Side-chain substitutions in a minibinder against an SMI1/KNR4 family protein

The target is an SMI1/KNR4 family protein from Eubacteriales, or possibly one domain of it. Its site is a largely helical surface with an adjoining loop.

Target sequence: MDTSKVILCGANSYEQKYYYNEKFAKIPESIQEELHIICVLFTEEVGGAFMIGFDEDGSVMLITDANEDDILYDEIGAGLLVKEVQKRKSELFESLEMFYKTFIDT

Starting binder, 63 residues: SVEEMYKALEKKLKIMRKNGTSKKPQKYFFELGAALILSEISDEKEKAYYKSLLKKLWKDIEN

Predicted structure:
Amino acid sequence: MDTSKVILCGANSYEQKYYYNEKFAKIPESIQEELHIICVLFTEEVGGAFMIGFDEDGSVMLITDANEDDILYDEIGAGLLVKEVQKRKSELFESLEMFYKTFIDT
Amino acid sequence: SVEEMYKALEKKLKIMRKNGTSKKPQKYFFELGAALILSEISDEKEKAYYKSLLKKLWKDIEN
Repeated sequence: MDTSKVILCGANSYEQKYYYNEKFAKIPESIQEELHIICVLFTEEVGGAFMIGFDEDGSVMLITDANEDDILYDEIGAGLLVKEVQKRKSELFESLEMFYKTFIDT
Repeated sequence: SVEEMYKALEKKLKIMRKNGTSKKPQKYFFELGAALILSEISDEKEKAYYKSLLKKLWKDIEN
């Protein structure tokens, strides 16, 4: 799993846990709820773990991961779902990129 | 500083509008920036001042 920059949030279906980075606690609750739903629904659909973060350029980065022994994990399906989420949530992700680049990663 | 954050928010929103960006990404970005700015202000008079500025800023961009 590539976590070389900053993780914003994620869901882990193996542990049934959601993680939200407290450094971003000042993001409005409605937007935090949108992020929570994205992560949970993603892992409910394809399993494994899913995270949203920011790369070195400050762009939003969607990360999938699965345990090595999870032979049922569909890597192709997960990749297709990543592309669908990027498309459907492009306005939110674009705005998060702008926010991060403007106020956080100066 | 709060002033620098406000000016950055204003500048980026005006650039987005000038570039023809739709209202939804503008609204997300405004909400993100405004929440951050207001979270950095403890003085109630200063917070009210910036709330007024932010309200006017969004109204100008919304139109």

On the target, loop residues K26, I27 and P28 lead into a helix bearing S30, I31 and E34, and a helical stretch from E91 to F103 completes the site. The binder lays its second helix across this surface, with its first helix alongside. All structures and binding outcomes here are computational predictions, not measurements. Each round modifies the current lead, the best design up to that point.

Round 1 substitutes Y to R at position 28, in the binder's second helix. Upon this change, the complex is predicted to form far less readily. The tyrosine lies against target I31, E34, E91, L92 and S95 and hydrogen-bonds to E34. Arginine makes a salt bridge with E34 but otherwise touches only L92, and binder K24 loses its salt bridge to target E91. The new charge pair seems a poor exchange for the ring's broad packing. The starting design remains the current lead.

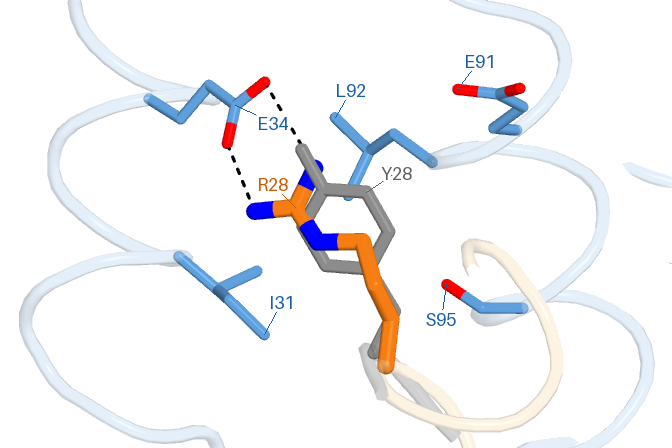
Y to R at position 28, with the old side chain in gray, the new one in orange, and target I31, E34, E91, L92 and S95 in blue. Each close-up shows one of several predicted models, with close polar atoms joined by dashes; the text follows the consensus of the predictions, so the two can differ.

Round 2 introduces L to M at position 32, in the second helix, and the result is an improvement in predicted binding. Leucine sits among target I27, I31, S95, L96 and F99. Methionine keeps these neighbors and also reaches P28, suggesting that a longer, flexible chain fits this mostly nonpolar patch better. The salt bridge from binder E40 to target K26 disappears, but the substitution is carried forward.

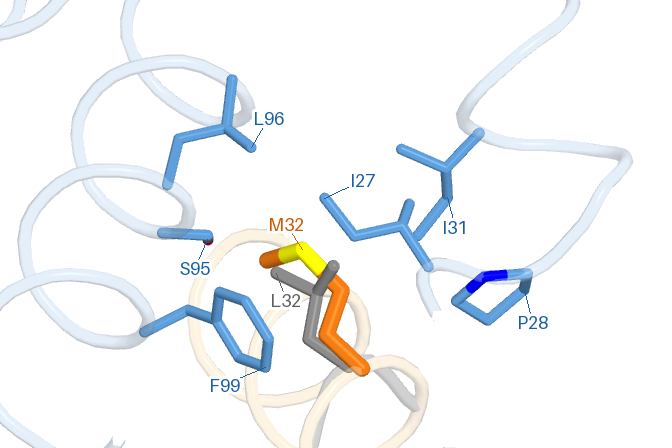
L to M at position 32, with target I27, P28, I31, S95, L96 and F99.

In round 3, with L to K at position 9 in the first helix, the binder is expected to bind much less avidly. Leucine rests against the ring of target F103. The lysine variant cannot be placed reliably, so its contacts are unknown, though partly burying a charge would plausibly be costly. L9 stays.

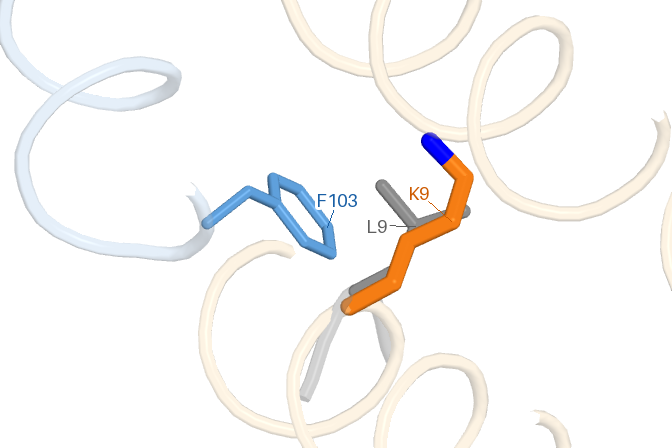
L to K at position 9, with target F103.

Round 4 combines E to M at position 31 and A to S at position 35, both in the second helix, with L to F at position 54 in the third. With these substitutions, predicted affinity increases. Binder E31 only grazes target P28 and I31, whereas methionine settles against I31. Serine keeps alanine's contact with target P28 and adds a hydrogen bond to the backbone of K26. Position 54 has no lasting target contact in either form, and binder K24 loses its salt bridge to target E91. The new packing and hydrogen bond could each help, but their effects cannot be separated. All three substitutions enter the current lead.

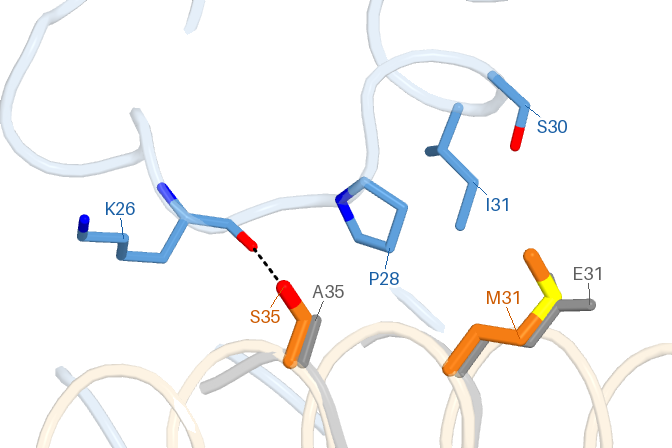
A to S at position 35 and E to M at position 31, with target K26, P28, S30 and I31.

Round 5 changes K to Q at position 24, near the start of the second helix. In models of the complex, this variant binds less favorably than the current lead. Lysine leans on target E91, while glutamine, in a different binding pose, meets target E29 and hydrogen-bonds to its backbone. A positive charge near E91 may help orient the binder even without a salt bridge. K24 is retained.

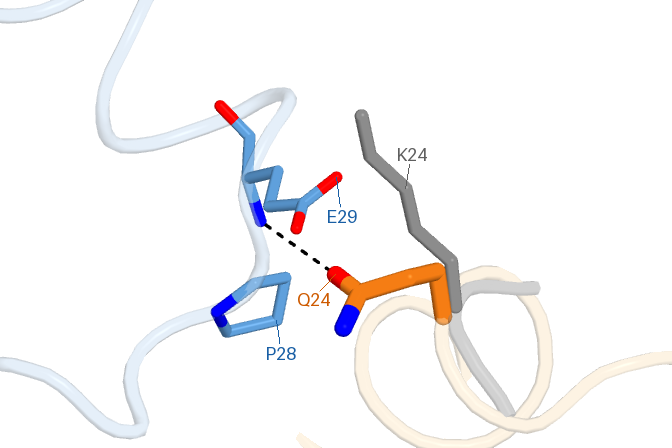
K to Q at position 24, with the old binder laid onto the new pose beside target P28 and E29.

Round 6 applies Y to R at position 28 to the updated lead. Upon this substitution, the modelled complex forms less readily. Arginine again pairs with target E34 and this time touches I31 as well as L92, but it lacks tyrosine's contacts with E91 and S95. Binder T21 gains a hydrogen bond to target E94, while binder S22 and K24 lose their hold on E91 and binder M31 leaves target I31. The added polar contacts apparently fall short of these losses, and Y28 stays.

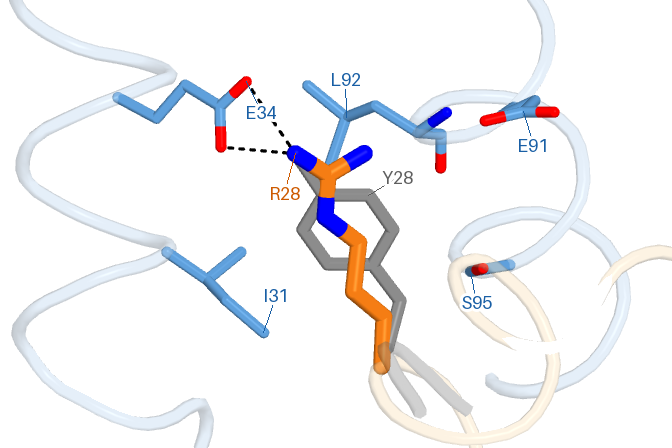
Y to R at position 28, with target I31, E34, E91, L92 and S95.

Round 7 introduces L to D at position 36, in the second helix, and what follows is a steep decline in predicted binding. Leucine spans target K26, F99 and F103, whereas aspartate reaches only F99. A short, charged group probably covers the two rings poorly and pays a price for shedding water beside them. L36 is kept.

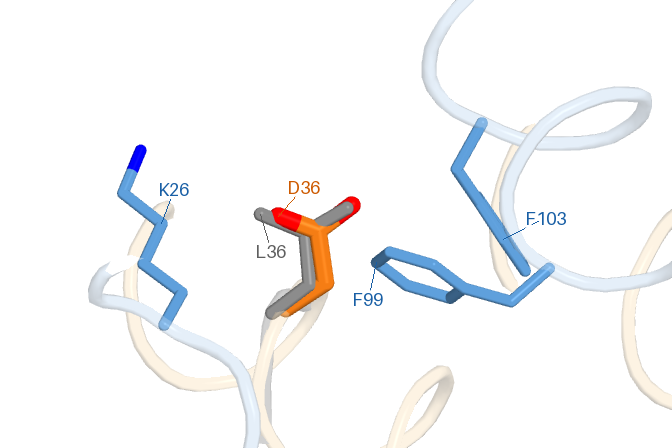
L to D at position 36, with target K26, F99 and F103.

In round 8, with Y to K at position 49 in the third helix, the binder is expected to bind much as before. Neither side chain makes sustained contact with the target, which likely explains why so different a residue matters so little. The current lead is unchanged.

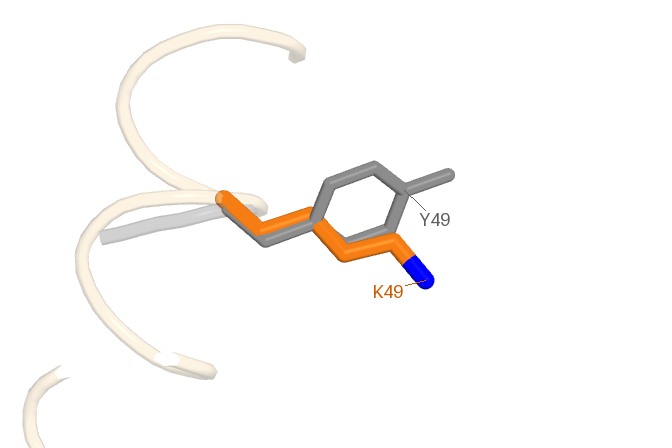
Y to K at position 49, with no target residue close enough to draw.

Round 9 makes three substitutions in the second helix: Y to R at position 28, M to F at position 32 and L to D at position 36. In this case, computed affinity decreases sharply. The original residues together cover the site from the target's loop to F103, and the variant has no dependable pose. The arginine and aspartate are each unfavorable alone, so the result says little about phenylalanine at position 32. None is adopted.

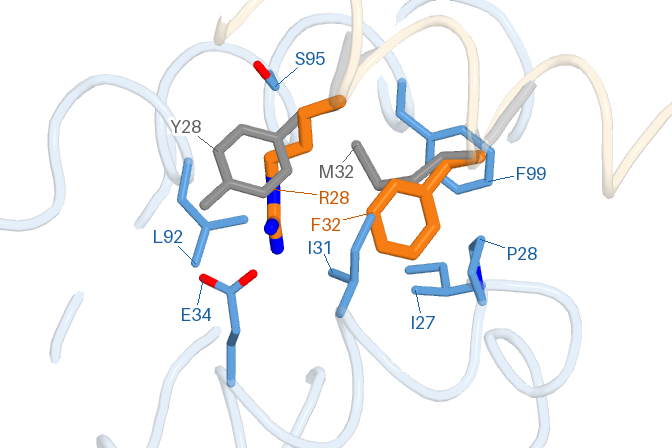
M to F at position 32 and Y to R at position 28, laid onto the earlier design's pose with target I27, P28, I31, E34, L92, S95 and F99.

Round 10 changes S to W at position 35. In the modelled complex, the variant binds less favorably than the current lead. Tryptophan still touches target P28 but gives up serine's hydrogen bond to the K26 backbone, and binder M31 loses contact with target I31. The bulky ring may keep this part of the helix from seating closely against the loop. S35 stays.

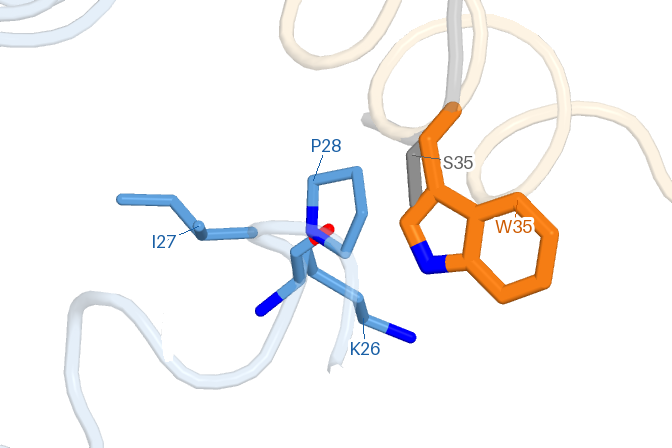
S to W at position 35, with target K26, I27 and P28.

Round 11 substitutes P to T at position 25, early in the second helix. Upon this change, the complex is predicted to form more readily. Proline contacts target E91 and has a backbone hydrogen bond to S95. Threonine fits against E91, E94 and S95 and hydrogen-bonds to E94 instead. Its hydroxyl suits an acidic neighbor, and together with the wider packing this probably accounts for the gain. T25 joins the current lead.

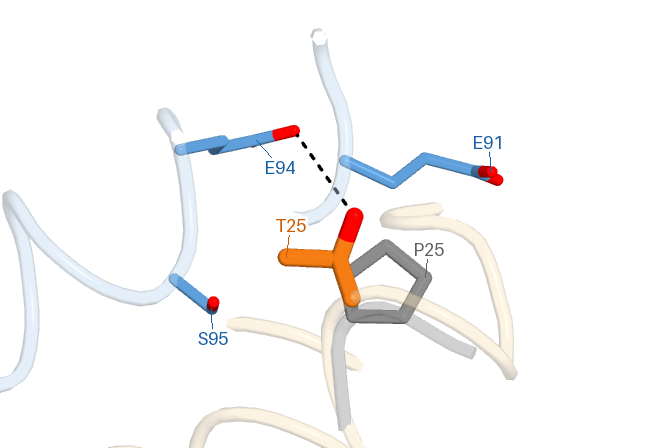
P to T at position 25, with target E91, E94 and S95.

Round 12 introduces F to R at position 29, M to W at position 31 and S to D at position 35, all in the second helix, and the result is a large decline in predicted binding. In the current lead, F29 nestles among target M98, F99, T102 and F103, M31 meets target I31, and S35 bonds to the target's loop. No trustworthy pose emerges for the variant. A charge facing that nonpolar cluster is one possible cause, as is the loss of serine's hydrogen-bond donor, but neither is isolated. The set is dropped.

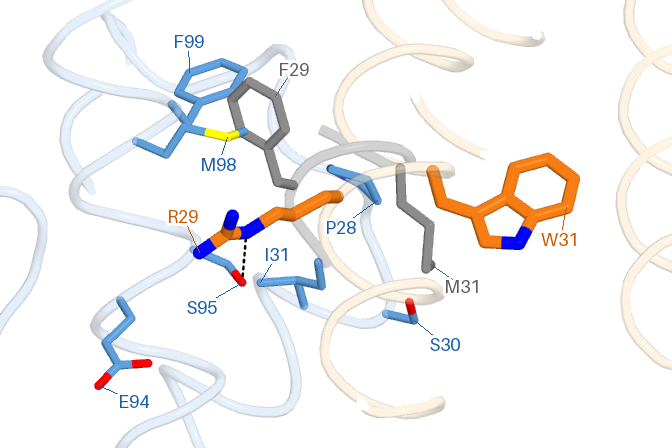
F to R at position 29 and M to W at position 31, with target P28, S30, I31, E94, S95, M98 and F99.

In round 13, with K to Q at position 12 in the first helix, the binder is predicted to bind about as avidly as before. Lysine lies along target M98, while glutamine only brushes M98 and T102. Neither the lysine's packing nor its charge appears to contribute much. The current lead keeps K12.

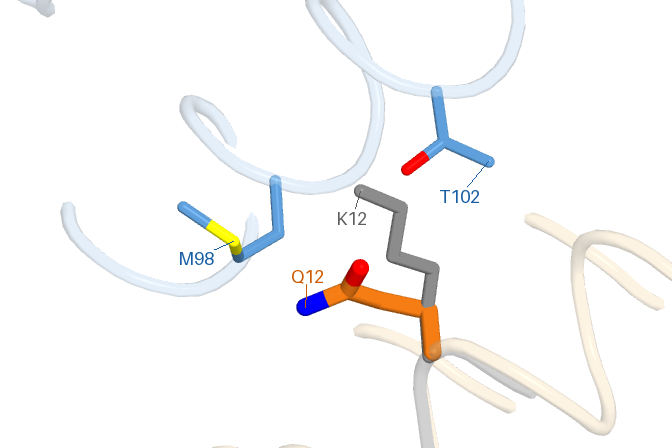
K to Q at position 12, with target M98 and T102.

Round 14 changes S to A at position 39, late in the second helix. With this substitution, predicted affinity stays about level. Both small side chains touch target K26, so the hydroxyl seems dispensable here. The substitution is not carried forward.

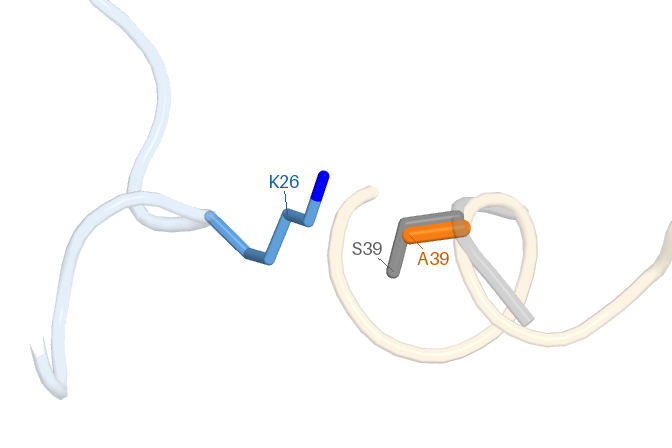
S to A at position 39, with target K26.

Round 15 combines T to K at position 25, S to D at position 35 and S to W at position 39. In models of the complex, this variant binds far less favorably than the current lead. Lysine touches target E91 and E94, with a salt bridge to E94 and a backbone hydrogen bond to S95. Tryptophan keeps the contact with target K26, and binder M31 gains one with target P28. Aspartate stays against P28 but loses the hydrogen bond to the K26 backbone. That loss may contribute, though the contacts do not explain so large a drop. The current lead stands.

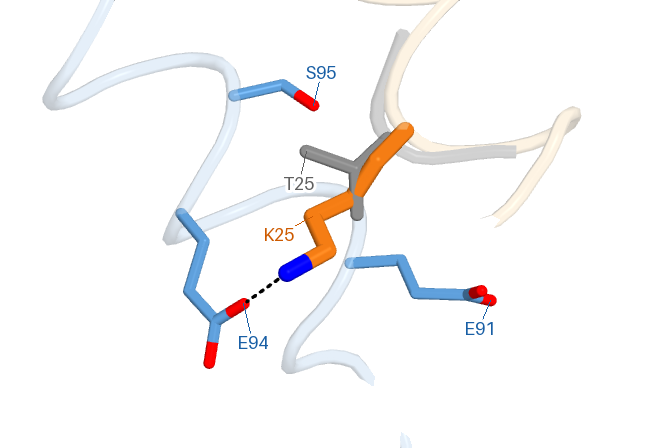
T to K at position 25, with target E91, E94 and S95.

Round 16 substitutes T to N at position 25, Y to A at position 28 and F to E at position 29. Upon these changes, the complex is expected to form far less readily. The original residues cover target I31, E34 and much of the stretch from E91 to F103, while the variant's placement is too uncertain to assign contacts. Removing both rings and adding an acid opposite a nonpolar patch is a plausible explanation, although no single substitution can be blamed. None is kept.

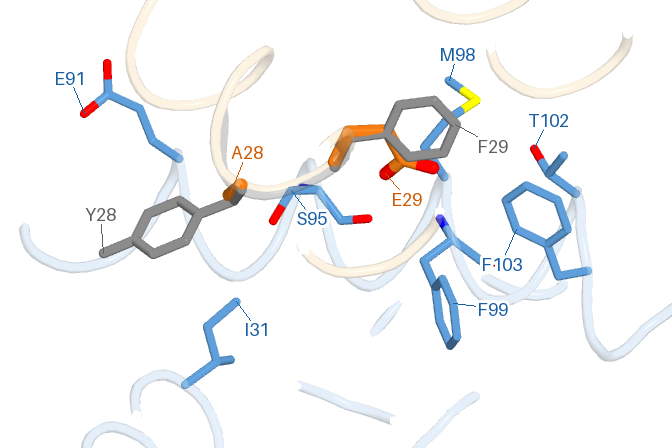
Y to A at position 28 and F to E at position 29, laid onto the earlier design's pose with target I31, E91, S95, M98, F99, T102 and F103.

Round 17 introduces A to I at position 8, T to S at position 25 and Y to L at position 28, and there is no real shift in predicted binding. In the first helix, alanine scarcely reaches target T102, whereas isoleucine presses against T102 and F103. Serine lacks threonine's packing but hydrogen-bonds to target E94 and the E91 backbone. Leucine holds only target I31 and L92, without tyrosine's bond to E34. Binder M16 and F29 gain contacts with target M98 and S95, respectively. Gains and losses may cancel, and the current lead is retained.

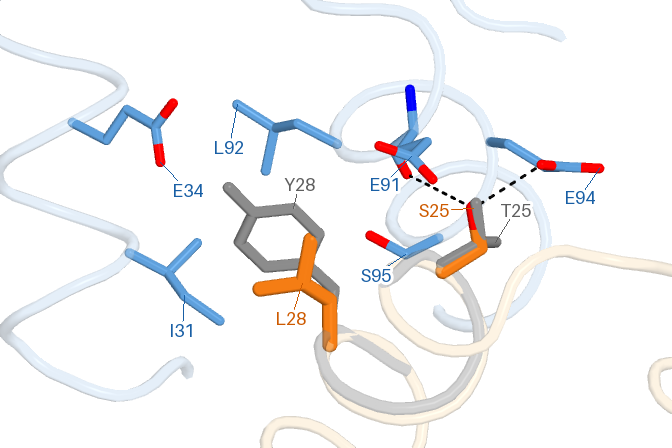
Y to L at position 28 and T to S at position 25, with target I31, E34, E91, L92, E94 and S95.

The best design overall is the lead from round 11, which differs from the start by T25, M31, M32, S35 and F54. It is predicted to bind far better than the starting binder, and its interface is modelled with confidence.

Final sequence: SVEEMYKALEKKLKIMRKNGTSKKTQKYFFMMGASLILSEISDEKEKAYYKSLFKKLWKDIEN

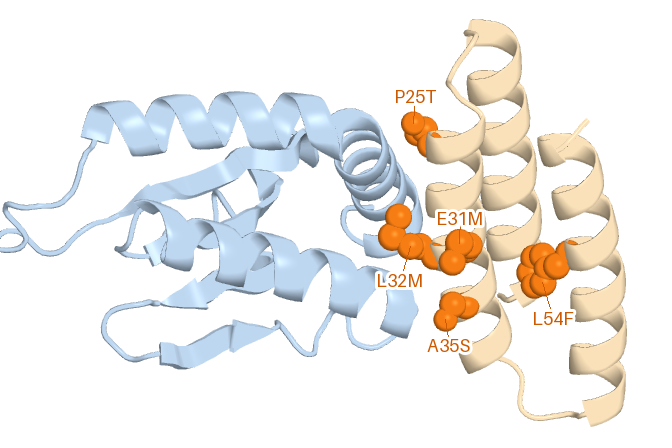
The whole final complex, with the target in pale blue, the binder in pale orange and side chains that differ from the start as orange spheres.

Against this target, the predictions favor a nonpolar face on the binder's second helix, edged with small hydrogen-bonding residues. At its center, methionine is preferred to leucine at position 32, reaching from target I27 and P28 to L96 and F99. Binder L36 and, from the first helix, L9 supply hydrophobic cover around target F99 and F103. Binder F29 shares that patch, though it is only ever replaced alongside other residues. At position 28, tyrosine does better than arginine, while leucine is tolerated in one combination.

At the edges, the predictions favor threonine at position 25 beside target E94, lysine at position 24 beside target E91, and a small residue such as serine at position 35 against the loop. Binder positions 12, 39 and 49 are indifferent to the single substitutions tried. The changes to avoid are charges facing the nonpolar patch, as at positions 9 and 36 and probably 29, bulk at position 35, and trading broad packing for a salt bridge.